Target: 4Fe-4S dicluster domain-containing protein

Target sequence: MPSKKLPKIDTELCIGCGHCIMACPLGVLKLENKKSVVIAPEKCDSEGRCIAACPMHAIAHLEDKEY

Starting binder: SLRDDLLDLRDLFAELAVEDSKEEQFMLYVRKAVPIRRIYLRAKNDDSIMNFIYDMGEAHDYKESAPSFVRLIDALILQNN

Folding the sequences together gives this model.
């Protein structure tokens, strides 16, 4: 199974503002139930733009995950 | 103050509305994180503020929506004056 560094979203910290989604040019994230979720892990380039854009630091790092 | 943070966010959306560079648009998203955090922490119990935050989350394109967000922020400033 392939793996790569993907965002880990802390759903307790996420406020649903969408900044991580707008900061990602590849369409990796989407809002579901007012929380950011990874919907297209195959598209992620592991650059961490979402980390920089999150006002609540709900995405603090990338983790190796199978996709 | 909440007013100052709303004004900061408003100005960043106004800059975004006319910014064509993708790299500069990304930097504006990063800069908006500070006022958004401060607004949320001050006013998370205000339904009008939270509805605005959710409207941002539902937007398809912040640059295209930025003039509307400027107007919404202006209304929030008047409401919380």
């Amino acid at each position: 199974m392939p793996s790569k560094k993907l965002p880990k979203i802390d759903t307790e910290l996420c406020i649903g503002c969408g900044h991580c989604i707008m900061a990602c040019p590849l369409g990796v994230l989407k809002l579901e139930n007012k929380k950011s979720v990874v919907i297209a892990p195959e598209k992620c380039d592991s650059e961490g733009r979402c980390i920089a854009a999150c006002p609540m630091h709900a995405i603090a790092h990338l983790e190796d995950k199978e996709y | 103050s909440l007013r100052d943070d709303l004004l900061d966010l408003r100005d960043l959306f106004a800059e975004l509305a006319v910014e064509d560079s993708k790299e500069e648009q990304f930097m504006l998203y990063v800069r908006k994180a500070v006022p958004i955090r401060r607004i949320y922490l001050r006013a998370k119990n205000d339904d009008s503020i939270m509805n605005f935050i959710y409207d941002m989350g539902e937007a398809h394109d912040y640059k295209e929506s930025a003039p509307s967000f400027v107007r919404l922020i202006d209304a929030l400033i008047l409401q919380n004056n």

All structures were computer-generated, and the effects on binding were predicted from them rather than measured.

The first design changed the binder's arginine 37 to valine, and its predicted affinity sank below that of the starting sequence. Arg37, in helix 2, had rested against target Pro55. The variant could not be placed reliably, so one can only infer that a short, branched side chain served Pro55 less well. The edit was dropped.

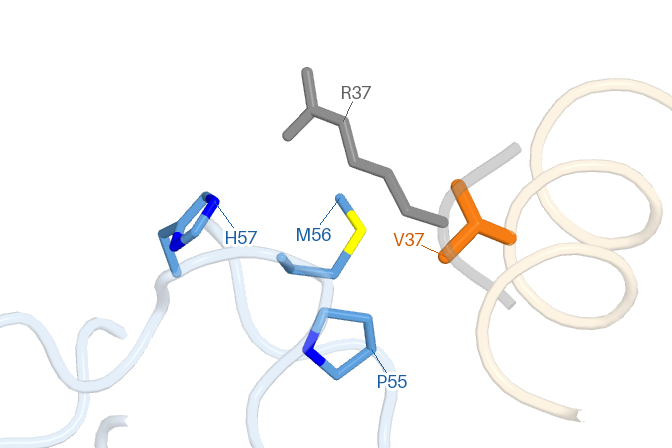
Arginine 37 to valine near target Pro55, Met56 and His57, with the old side chain gray, the new one orange and target residues blue. The close-ups each come from a single predicted structure, whose polar contacts are dashed; the text counts only contacts that most of the models share.

Changing lysine 22 to arginine in helix 2 made the binder stickier in the prediction. The lysine had no lasting partner, whereas the longer arginine grazed target Pro25. Binder Lys32 also gained a hydrogen bond to target His19, which may have mattered more. This design became the parent sequence.

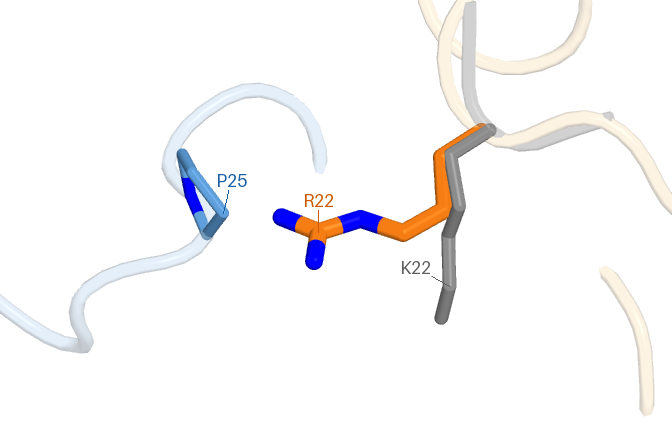
Lysine 22 to arginine beside target Pro25.

Together, phenylalanine 26 to histidine, tyrosine 29 to phenylalanine and alanine 59 to glutamine weakened predicted binding. Binder His26 hydrogen-bonded to the backbone of target Met22 but gave up target Arg49, and binder Phe29 lay against target His19 and Met22, losing Ala23. Binder Gln59 still only brushed target Met22. Binder Val30 and Lys32 also lost their contacts, suggesting that helix 2 had shifted. The parent sequence stayed.

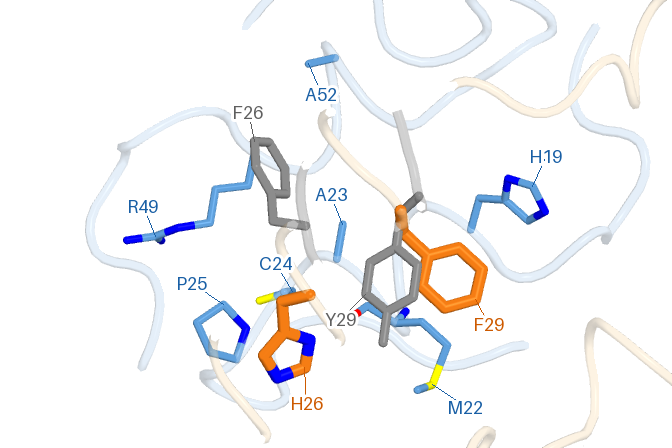
Phenylalanine 26 to histidine and tyrosine 29 to phenylalanine near target His19, Met22, Ala23 and Arg49.

With phenylalanine 26 to glutamate, tyrosine 54 to tryptophan and tyrosine 62 to histidine, affinity probably rose above that of the parent sequence. Binder Glu26 formed a salt bridge with target Arg49. In helix 3, Trp54 stayed against target Lys34 and added a hydrogen bond to the backbone of target Ile15. In helix 4, His62 kept touching target His19 and Met22 but lost the tyrosine's hydrogen bonds to target Cys17 and His19. No single edit could be credited, and all were carried forward.

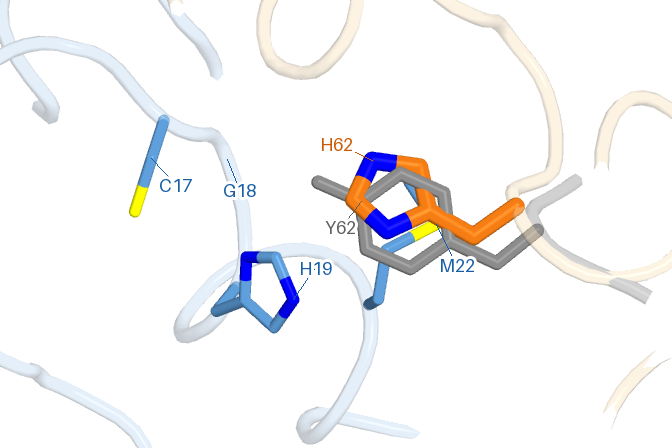
Tyrosine 62 to histidine near target Cys17, His19 and Met22.

Arginine 37 to leucine, leucine 41 to methionine and tryptophan 54 to phenylalanine left the modelled binder far less sticky. Binder Leu37 still met target Pro55 but could not make the hydrogen bond that arginine had by then formed with its backbone. Binder Met41 lost a faint contact with target Met56, and binder Phe54 lost the bond to target Ile15. The edits were discarded.

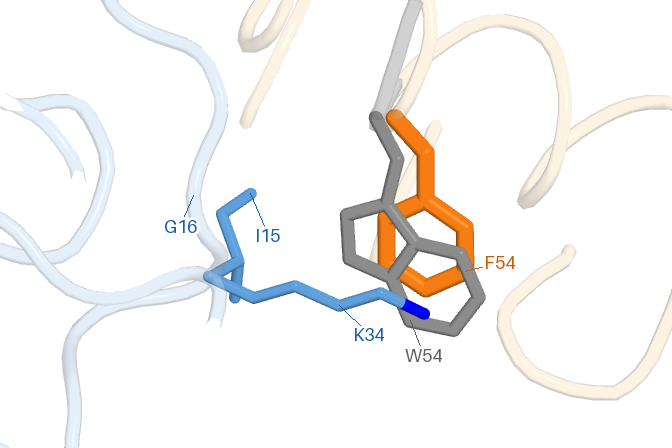
Tryptophan 54 to phenylalanine near target Ile15, Gly16 and Lys34.

On its own, tryptophan 54 to phenylalanine left predicted binding about as it was. The ring still leaned on target Lys34, so the hydrogen bond to target Ile15 appeared dispensable. The previous design's loss therefore probably involved binder position 37 or 41. The parent sequence kept Trp54.

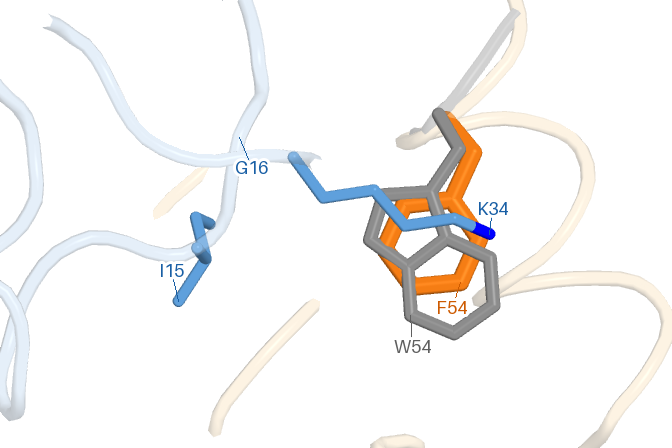
The single edit tryptophan 54 to phenylalanine beside target Ile15 and Lys34.

The design combining glutamate 26 to valine, tyrosine 40 to leucine and isoleucine 53 to asparagine fell far below the parent sequence in predicted affinity. No trustworthy complex emerged. Binder Tyr40 had covered target Ile15 and Met56, and binder Ile53 had covered target Ile15 and Cys17. A smaller or more polar side chain plausibly suited this greasy patch poorly, though the salt bridge to target Arg49 was removed too. Nothing was kept.

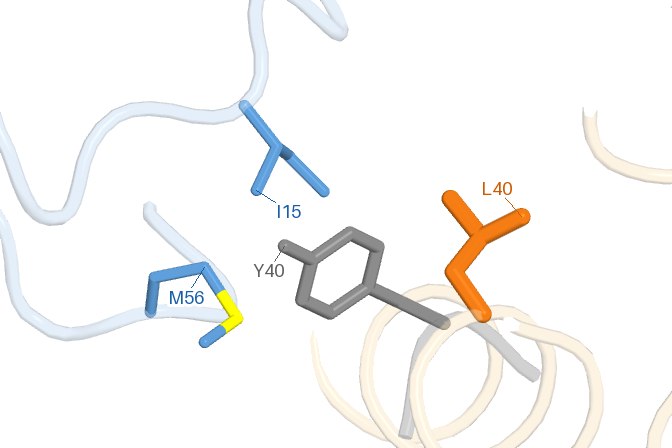
Tyrosine 40 to leucine near target Ile15 and Met56, with the variant laid onto the earlier design's pose.

Alanine 33 to leucine, methionine 56 to valine and histidine 62 to tyrosine rendered the binder much less sticky in the prediction. Its position on the target became uncertain. Binder Ala33 had sat against target Pro55, where leucine may have been too bulky. Binder Met56 had touched target Cys17 and His19, while tyrosine at binder position 62 had been accommodated earlier. These edits were also dropped.

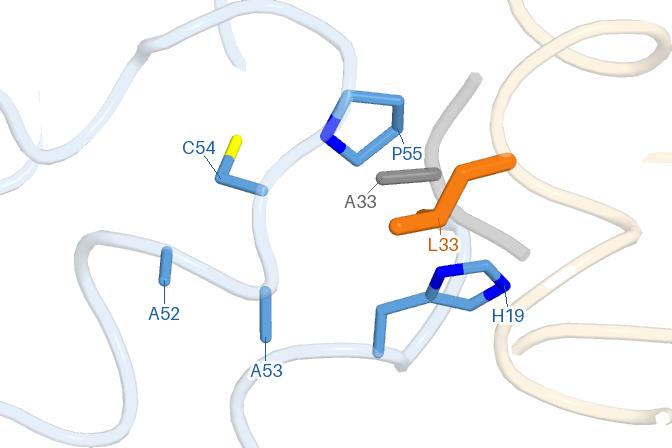
Alanine 33 to leucine near target His19, Ala52 and Pro55.

Changing glutamate 26 to phenylalanine strengthened computed binding. The restored ring gave up the salt bridge and lay across target Ala23 and Arg49. Burying nonpolar surface apparently counted for more than pairing charges, which suggested that the earlier gain had come from the edits at binder positions 54 or 62. This became the parent sequence.

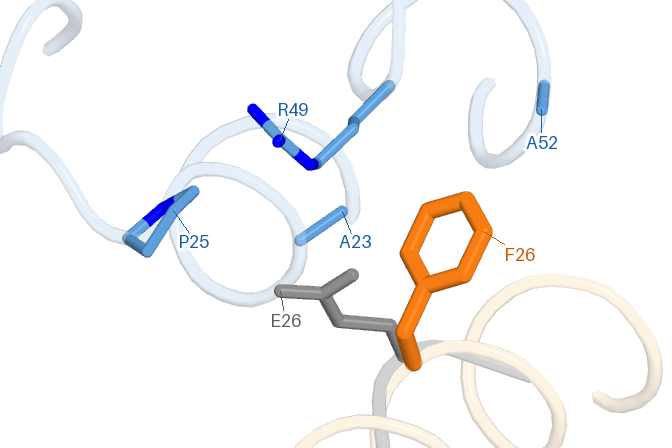
Glutamate 26 to phenylalanine near target Ala23, Pro25, Arg49 and Ala52.

The isoleucine 53 to valine variant probably stayed level with the parent sequence in affinity. Though a carbon shorter, valine still reached target Ile15 and Cys17, and binder Met56 settled against that cysteine too. Either branched hydrophobic residue seemed to suffice, and Ile53 was retained.

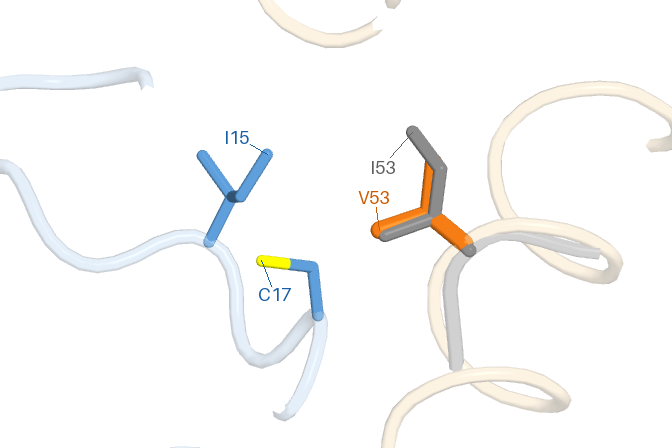
Isoleucine 53 to valine beside target Ile15 and Cys17.

Lysine 32 to asparagine, valine 70 to isoleucine and glutamine 79 to leucine produced a binder expected to be stickier. Like the lysine, binder Asn32 lay against target His19 and hydrogen-bonded to it. Positions 70 and 79, in helix 4, made no persistent contact before or after. The contacts did not explain the gain, and all three edits entered the parent sequence.

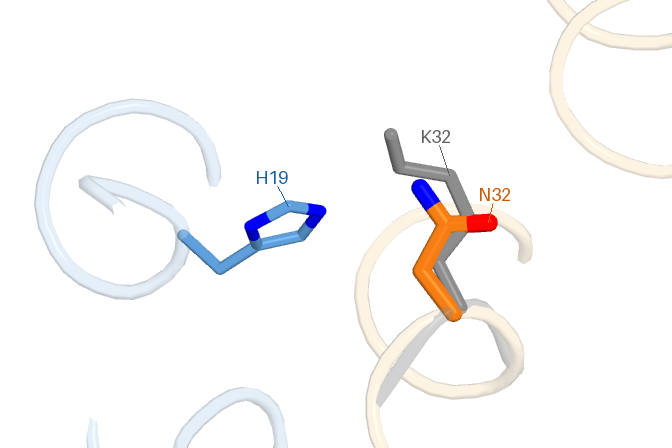
Lysine 32 to asparagine beside target His19.

The combination of tyrosine 29 to arginine, alanine 33 to glycine and glycine 57 to alanine greatly weakened predicted binding. The model found no dependable arrangement. Binder Tyr29 had spanned target His19, Met22 and Ala23, and binder Gly57 had made a backbone-to-backbone hydrogen bond with target Cys17, an approach that even a methyl group might obstruct. Glycine at 33 could also have loosened helix 2 beside target Pro55. The parent sequence was unchanged.

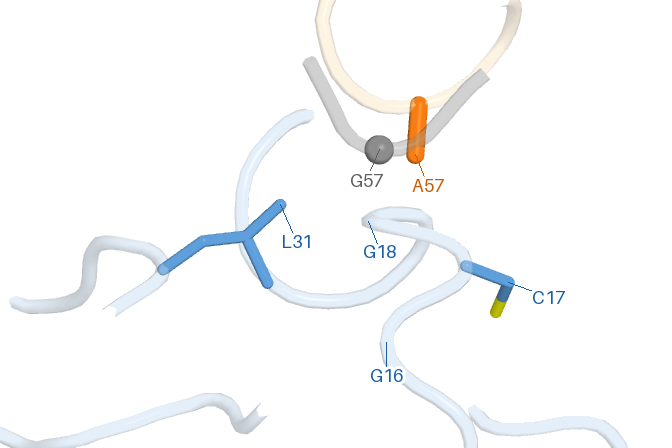
Glycine 57 to alanine near target Gly16, Cys17, Gly18 and Leu31.

With methionine 56 to valine alone, the binder's affinity probably dropped below that of the parent sequence. Both side chains only skimmed target Cys17 and His19, so the effect looked indirect. Binder Arg22 and Gln25 gained contacts with target Met22, and binder Phe26 with target Ala52, but binder Asn32 let go of target His19 and binder Tyr29 left target Ala23. Methionine was kept.

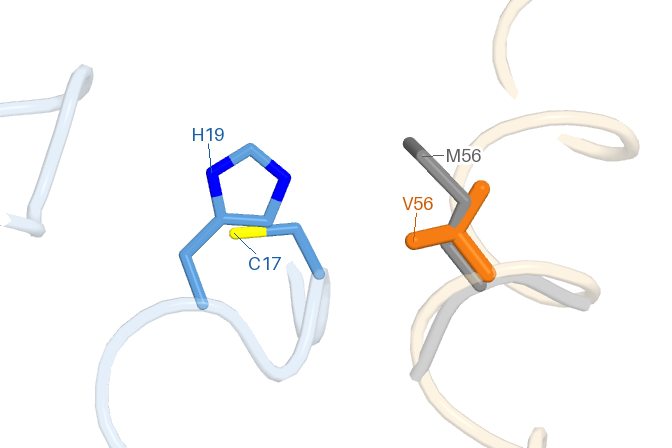
Binder methionine 56 to valine near target Cys17 and His19.

Phenylalanine 26 to histidine, leucine 41 to methionine and isoleucine 53 to methionine made the computed binder far less sticky. Without a credible placement, the cause remained open. The edits replaced the ring over target Ala23 and Arg49, a marginal contact with target Met56, and the branched side chain on target Ile15 and Cys17. None was adopted.

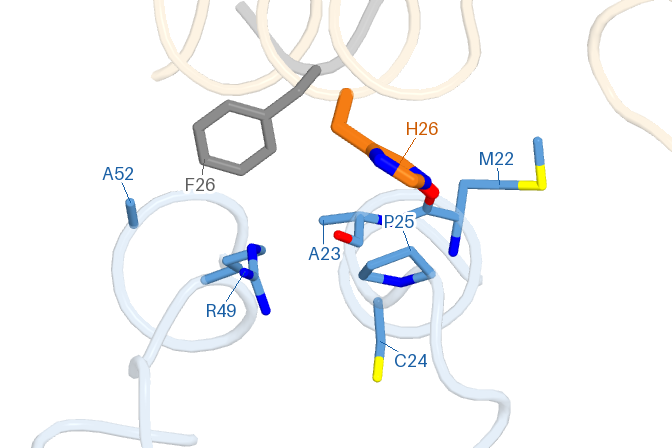
Phenylalanine 26 to histidine near target Met22, Ala23, Pro25 and Arg49.

Asparagine 32 to serine, methionine 56 to threonine and histidine 62 to phenylalanine sharply weakened modelled binding. Each reduced contact with target His19: binder Ser32 kept only the hydrogen bond, while binder Thr56 and Phe62 no longer touched it. New hydrogen bonds from binder Tyr29 and Ala33 evidently did not compensate, and helix 2 also slipped off target Ala23 at Tyr29, Arg49 at Phe26 and Ala52 at Val30. The parent sequence stood.

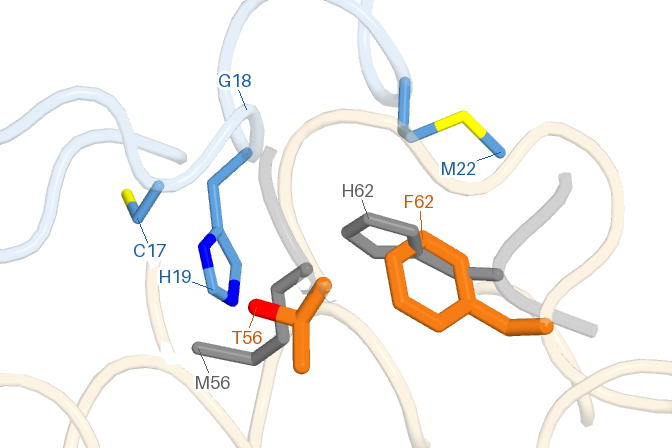
Histidine 62 to phenylalanine and methionine 56 to threonine near target Cys17, His19 and Met22.

For valine 30 to tryptophan, isoleucine 36 to leucine and glutamate 58 to tyrosine, predicted affinity sank far below that of the parent sequence. Binder Trp30 stayed on target Ala52, binder Leu36 additionally reached target Cys17, and binder Tyr58 engaged target Leu31 and Lys34. However, binder Asn32 lost its hydrogen bond to target His19, and binder His62 lost contact with that residue. The added bulk may have displaced them, and the edits were dropped.

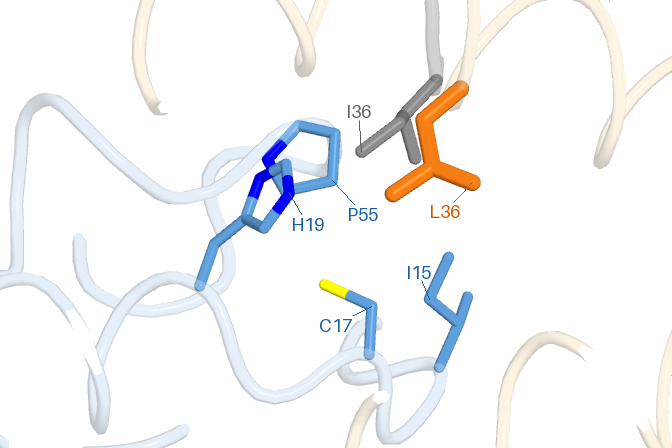
Isoleucine 36 to leucine near target Ile15, Cys17, His19 and Pro55.

The best design carried lysine 22 to arginine, lysine 32 to asparagine, tyrosine 54 to tryptophan, tyrosine 62 to histidine, valine 70 to isoleucine and glutamine 79 to leucine. Its interface was modelled confidently, and it was predicted to bind far better than the starting binder.

Final binder: SLRDDLLDLRDLFAELAVEDSREEQFMLYVRNAVPIRRIYLRAKNDDSIMNFIWDMGEAHDHKESAPSFIRLIDALILLNN

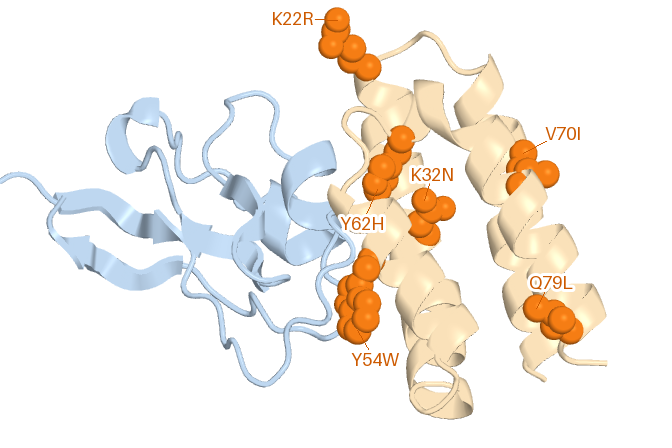
The final complex, with the target pale blue, the binder pale orange and side chains that differ from the start as orange spheres.

The predictions favored a binder that enclosed target His19 with Tyr29, Asn32, Ile36 and His62, and several weaker designs loosened that hold. They preferred phenylalanine to glutamate at binder position 26, over target Ala23 and Arg49, and arginine to lysine at 22. Binder Val30 met target Ala52, while small Ala33 and long, hydrogen-bonding Arg37 met target Pro55. Around target Ile15 and Cys17, the favored binder had aromatic Tyr40, isoleucine or valine at 53, Met56 and Gly57, with an aromatic ring at 54 against target Lys34.

Valine at binder position 37 or 56 was disfavored even alone. Added bulk at 30, 33 or 57, histidine at 26 and asparagine at 53 also looked worth avoiding, although these were tried only alongside other edits.